Researcher: The target is glutamyl-tRNA amidotransferase from Candidatus Gottesmanbacteria: MIKDDIQKAIFQALKEKKETDLKALRFILSEIKYAEIDTRKELTDDEVVLLLHKEINKRKEAVTYFIKGKRNDLVEEEEKQIEVIKKYMPQELTNRELEKIIDKILSSTAEKNFGRIIGLVMAKVKGRTDGRTVSDIVQKKISPK

The starting design is a 76-residue minibinder: MTVQEFAAKVEKNPSLVSELVNFIRGRRLTEDEVDLLMALVFELARPYVSGELTPEEARDYREFERMAREAVRALQ

The two are predicted to dock like this:
């Protein structure tokens, strides 16, 4: 379970005195605990991943305001913590890996509808990339200019 | 006192959030002032989520965030 991995990482970061890791991971664990109280159930790994994605987006928004306020110290801290949080997200596919998956799907299907092909690819990659990236690559492979 | 000076004080002392809320309530805020208030929202988010704020401070923070986000929308 991702929650258990986060708890283990907190203990490890304490022993190694990794303050940035501790701050990010303790914050995330608090968010998970609050959500479990609100919903009266233990979060699944899928629900934890959604929470992590939401948190990364909030921190990216914070960075835009810290840049405007010329607070580069806070920008650097937030970006470091974002990278810590990303370790617990599903690993993103590189464009090369995604192209390979798309090629395999295109060679194994008779489907010609662009939207249905996107649906097949998105089901295969399971949120390890976004639909815009998939759409761009599929478009290039079907209709090379 | 300017919004910038007040926000700097609140950064160091979250108990002053309610005073900042009253200071900015009904004021016409510049884009720079709104950006500064939003930066403060994100600086205070950490102690808010981690439970480091008192219940009163947490309530005041929630009102502050609501007002700051309304001010962002009003600039559009």
């Amino acid at each position: 379970m991702i929650k258990d991995d986060i708890q283990k990482a907190i203990f490890q970061a304490l022993k190694e005195k990794k303050e940035t890791d501790l701050k990010a991971l303790r914050f995330i664990l608090s968010e998970i605990k609050y959500a479990e109280i609100d919903t009266r159930k233990e979060l699944t790994d899928d629900e934890v991943v959604l929470l992590l994605h939401k948190e990364i987006n909030k921190r990216k928004e914070a960075v835009t305001y810290f840049i405007k306020g010329k607070r580069n110290d806070l920008v650097e801290e937030e970006e470091k913590q974002i990278e810590v949080i990303k370790k617990y997200m599903p690993q993103e596919l590189t464009n090369r890996e995604l192209e390979k998956i798309i090629d395999k799907i295109l060679s194994s299907t008779a489907e010609k509808n662009f939207g249905r092909i996107i649906g097949l690819v998105m089901a295969k990659v399971k949120g390890r990339t976004d639909g815009r990236t998939v759409s761009d690559i599929v478009q290039k492979k079907i209709s090379p200019k | 006192m300017t919004v910038q000076e007040f926000a700097a004080k609140v950064e160091k002392n979250p108990s002053l959030v309610s005073e900042l809320v009253n200071f900015i309530r009904g004021r016409r805020l510049t884009e720079d002032e709104v950006d500064l208030l939003m930066a403060l929202v994100f600086e205070l988010a950490r102690p808010y989520v981690s439970g480091e704020l008192t219940p009163e401070e947490a309530r005041d923070y929630r009102e502050f965030e609501r007002m700051a986000r309304e001010a962002v929308r009003a600039l559009q």

Where do they meet?

Modeller: The binder's third helix lies across a mostly helical site, where the target's F27, Y65, F66 and L74 sit among charged residues. From the flanking helices, binder E11 and R69 pair with target R71 and E61, respectively. Every structure and effect here is computed, not measured. Each variant is compared with the template it is made from, the best design so far.

Researcher: Is F42→E, midway along helix 3, a predicted upgrade or downgrade for binding?

Modeller: A large downgrade. Binder F42 rests against target E61, A62, Y65 and F66, whereas the glutamate variant cannot be placed reliably. A charge is probably a poor substitute for a ring on this largely nonpolar patch.

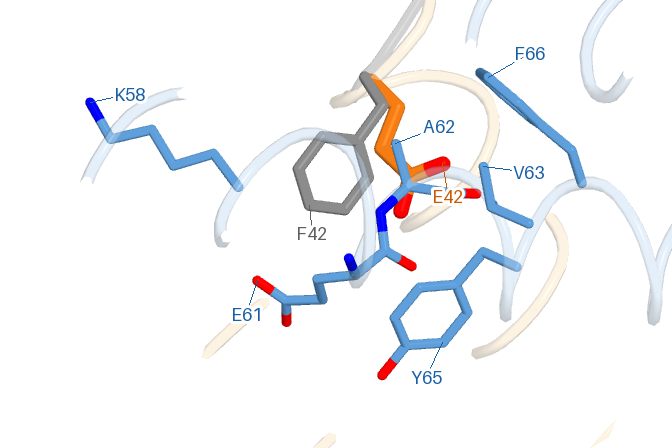
F42→E laid onto the template's pose, with the old side chain gray, the new one orange, and target residues including Y65 and F66 blue. The close-ups each come from a single predicted structure, whose polar contacts are dashed; the text counts only contacts that most of the models share.

Researcher: Is the binder expected to bind better with S50→L, at the end of that helix?

Modeller: Yes, far better, and this becomes the template. Serine only grazes target Y34, while leucine leans on target R26, plausibly along its hydrocarbon stem. Binder R46 also trades its salt bridge with target E78 for packing and a backbone hydrogen bond at target K23, so some benefit may be indirect.

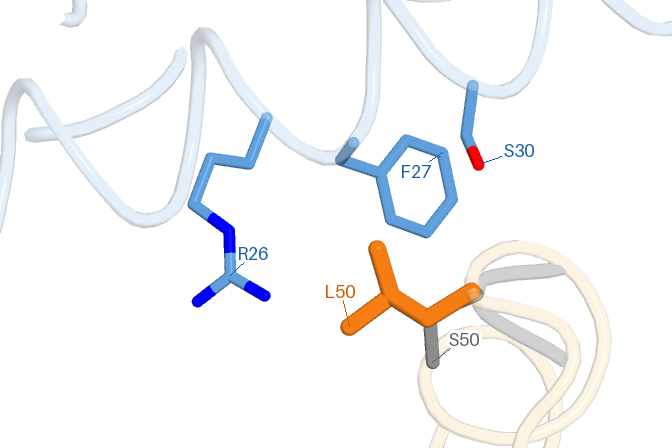
S50→L with target R26, F27 and S30.

Researcher: Say we put in L50→F. Gain, loss, or no real change in predicted binding?

Modeller: A large loss. Leucine's contact with target R26 disappears, and phenylalanine finds no lasting partner. Hydrophobicity alone seems insufficient here.

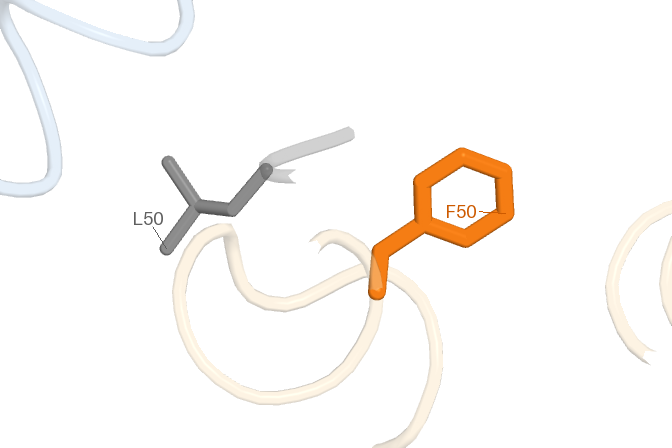
L50→F, with the template laid onto the variant's pose.

Researcher: Would the E43→W variant be expected to bind less well than the template?

Modeller: Yes, far less well. Binder E43 lies against target F66 and L74 and pairs with R71; tryptophan keeps only L74. The binder shifts, and its D35 loses the salt bridge to target K68. The bulky ring may not fit the original arrangement.

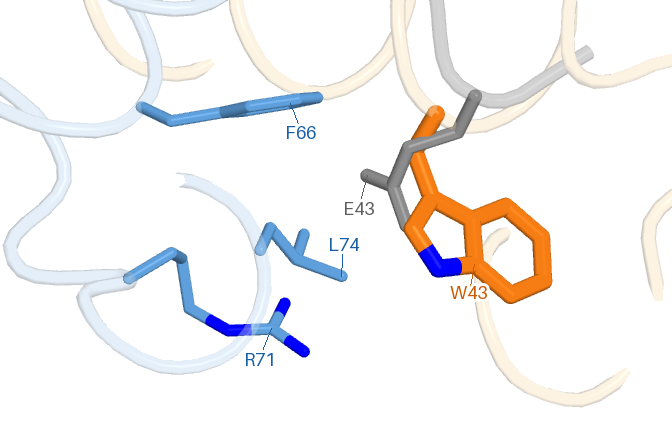
E43→W with target F66, R71 and L74.

Researcher: Is D35→V, early in helix 3, an upgrade or a downgrade in modelled binding?

Modeller: A steep downgrade. Aspartate sits against target Y65 and K68, forming a salt bridge with the lysine. Valine merely brushes target Y65, F66 and R71 in a shifted pose, suggesting that the charge pair helps position this end of the helix.

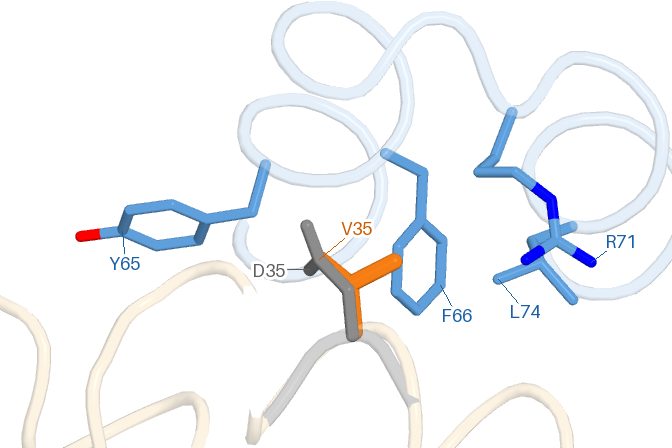
D35→V, with the template laid onto the variant's pose near target Y65, F66 and R71.

Researcher: Does predicted binding improve with A45→R, further along the helix?

Modeller: Yes, it improves, so R45 joins L50 in the template. Alanine hardly reaches target F27. Arginine packs against target F27 and K58 and forms salt bridges with E31 and E55, which apparently outweighs having the target's positive K58 and R59 nearby.

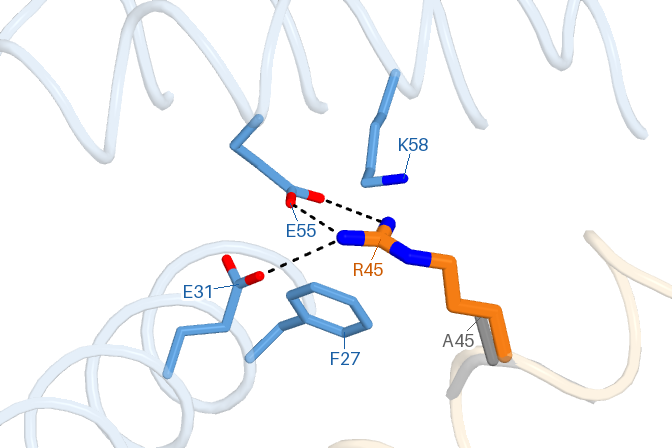
A45→R with target F27, E31, E55 and K58.

Researcher: Suppose we introduce E43→L. Is a gain or a loss in binding predicted?

Modeller: No real change, so E43 stays. Leucine gives up the salt bridge to target R71 but still touches F66 and L74. That bridge looks dispensable, which points toward bulk as tryptophan's problem.

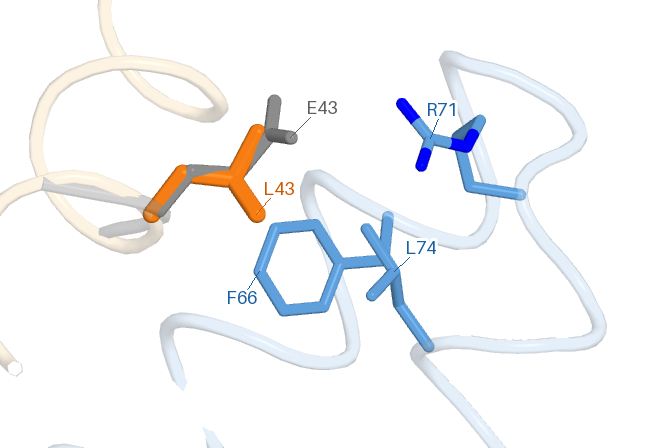
E43→L with target F66, R71 and L74.

Researcher: Would L50→I weaken predicted binding?

Modeller: No, it is about the same, and L50 stays. In the template with R45, leucine only skims target R26, F27, S30 and Y34. Isoleucine settles against F27, but these similarly sized side chains seem interchangeable.

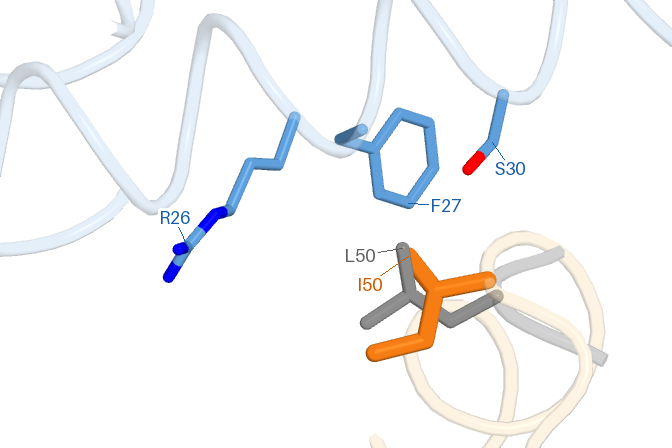
L50→I with target R26, F27 and S30.

Researcher: Do the predictions make F42→L an upgrade or a downgrade?

Modeller: A large downgrade. The binder's ring now spans target K58, E61, A62, Y65 and F66, and with leucine no dependable pose emerges. Leucine is nonpolar too, but presumably lacks the broad, flat face this patch needs.

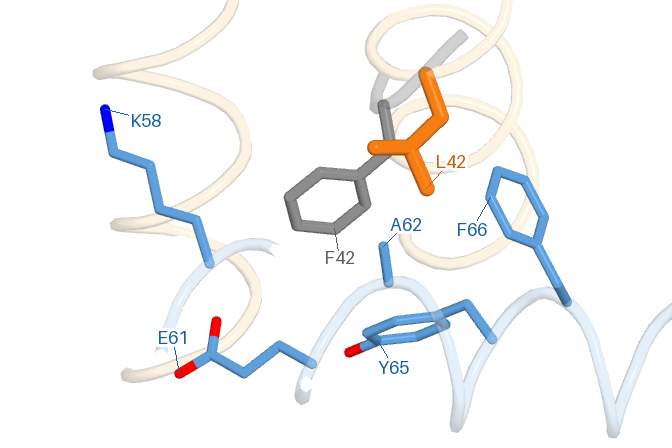
F42→L with target K58, E61, A62, Y65 and F66.

Researcher: Is modelled binding better with L50→Y?

Modeller: No, far worse. Tyrosine lies against target F27, which leucine only brushes, but its neighbours suffer. Binder R45 loses its salt bridge to target E31, and binder R46 and V49 lose their hydrogen bonds to target K23 and S30. Accommodating the ring may pull them out of alignment.

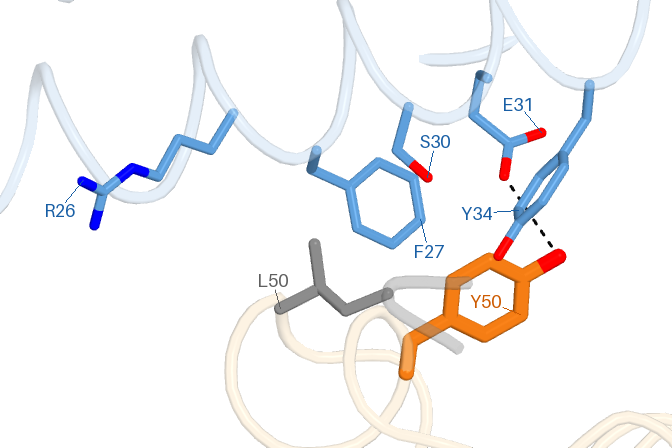
L50→Y with target R26, F27, S30, E31 and Y34.

Researcher: Take the adjacent mutation V49→I. Gain, loss, or no real change in computed binding?

Modeller: No real change, and V49 stays. Both residues contact target F27 and E31 and hydrogen-bond through their backbone to target S30. The extra carbon appears to add little.

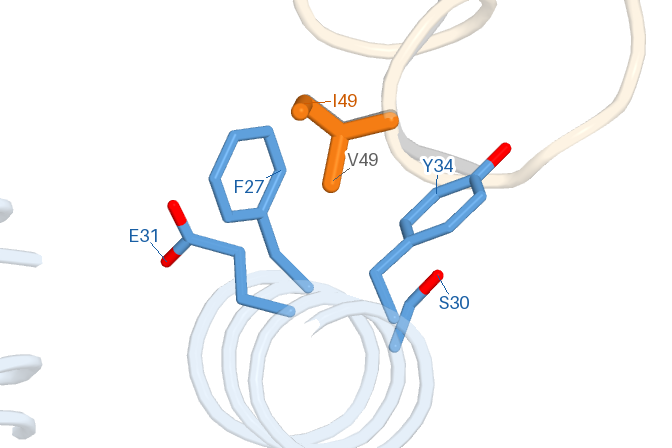
V49→I with target F27, S30, E31 and Y34.

Researcher: Would the V49→Y variant be predicted to bind less well?

Modeller: Yes, less well. Tyrosine keeps valine's contacts with target F27, E31 and S30, so the contacts don't explain the drop.

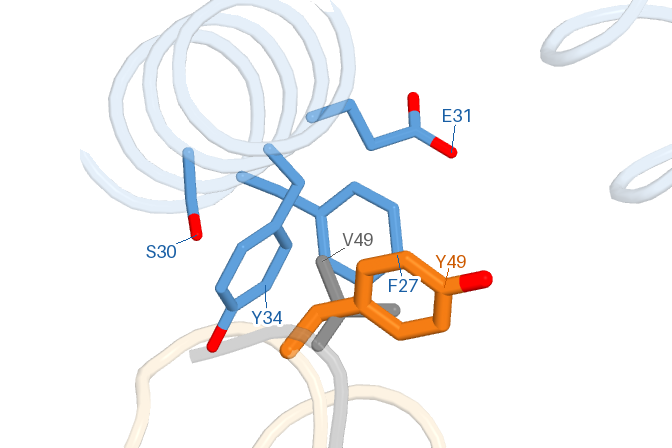
V49→Y with target F27, S30, E31 and Y34.

Researcher: For predicted binding, is F42→I a step up or down?

Modeller: A big step down. Of phenylalanine's partners, isoleucine retains only target F66. The binder shifts, and its E11 and D35 lose their salt bridges to target R71 and K68. New contacts, from binder Y48 to target F27 and E31 and from binder R62 to target Y34, evidently don't compensate.

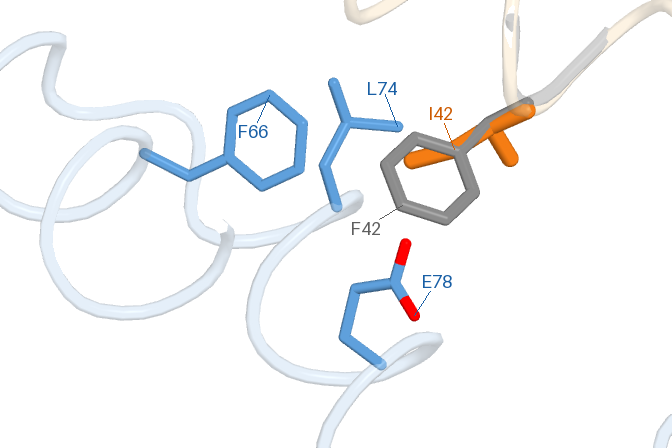
F42→I, with the template laid onto the variant's pose near target F66, L74 and E78.

Researcher: Should we expect better binding with A39→D, a helical turn before binder F42?

Modeller: No, the prediction is far worse. Alanine sits against target F66, whereas aspartate pairs with target R71 in a different pose. A charge is probably unwelcome against that ring, and the new salt bridge does not rescue the design.

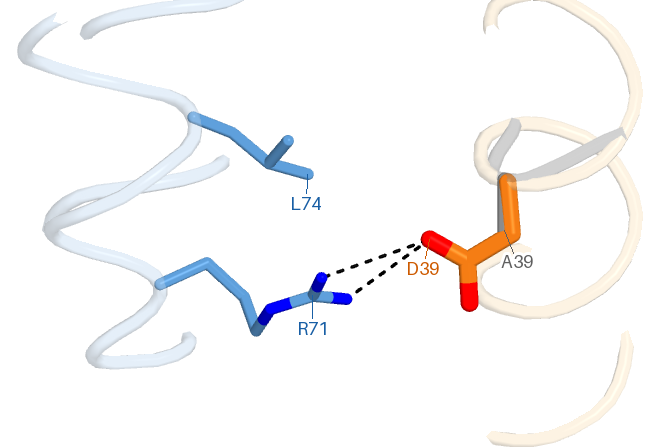
A39→D, with the template laid onto the variant's pose near target R71 and L74.

Researcher: Say we return to L50→F, now with binder R45 present. Gain or loss in predicted binding?

Modeller: A loss. This time phenylalanine does pack against target R26 and F27, which leucine only skims. However, binder R46 loses contact with F27, and binder V49 loses its hydrogen bond to target S30. As with tyrosine, the ring seems to fit at its neighbours' expense.

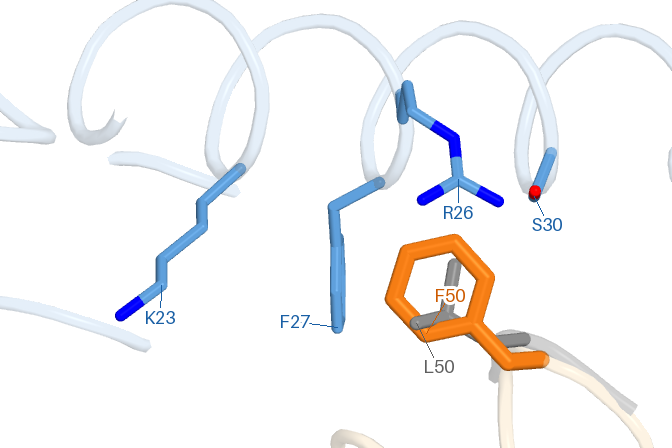
L50→F with target K23, R26, F27 and S30.

Researcher: Would A39→I be expected to bind less well than the template?

Modeller: No, about as well, so A39 stays. Isoleucine keeps alanine's contact with target F66 and adds Y65. Meanwhile, binder E11 loses its salt bridge to target R71 and binder E43 comes off F66, so the changes may cancel.

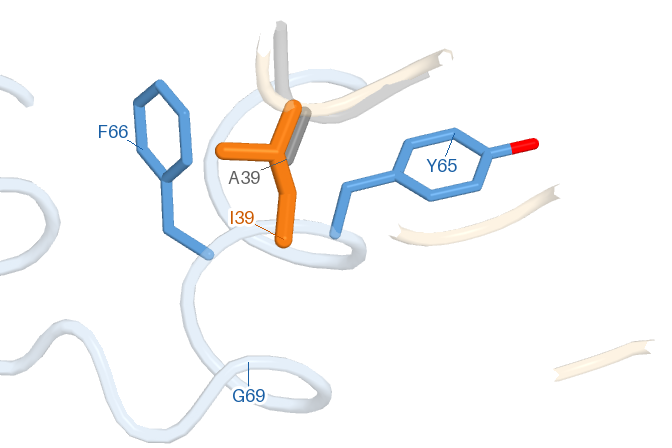
A39→I with target Y65, F66 and G69.

Researcher: Which design comes out best overall?

Modeller: The one carrying S50→L and A45→R. It is predicted to bind far better than the start, with a confidently modelled interface: MTVQEFAAKVEKNPSLVSELVNFIRGRRLTEDEVDLLMALVFELRRPYVLGELTPEEARDYREFERMAREAVRALQ

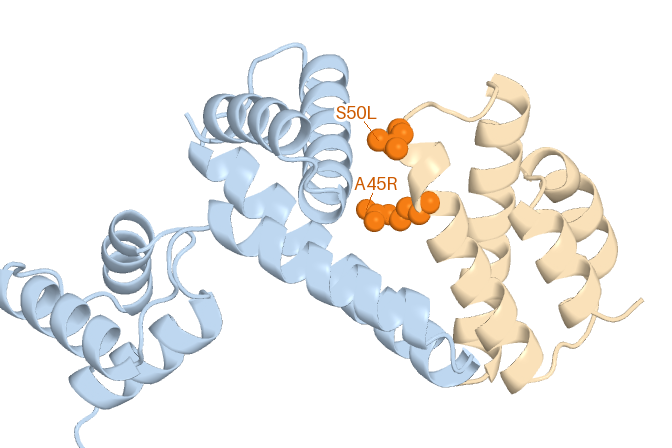
The final complex, with the target pale blue, the binder pale orange, and the changed side chains R45 and L50 as orange spheres.

Researcher: What does this target want from a binder?

Modeller: The predictions favor a helix with phenylalanine at binder position 42, against target Y65 and F66; glutamate, leucine and isoleucine all fare far worse. On either side, they favor charges that complement the target: aspartate at 35 for target K68, and arginine at 45 for target E31 and E55. At binder position 50 they prefer a medium-sized aliphatic side chain, leucine or isoleucine, near target R26 and F27.

Other binder positions allow some choice: alanine or isoleucine at 39, glutamate or leucine at 43, and valine or isoleucine at 49. The predictions argue against valine at 35, aspartate at 39, tryptophan at 43, tyrosine at 49, and phenylalanine or tyrosine at 50. A larger side chain seems worthwhile only when its new contacts outweigh whatever it disturbs around it.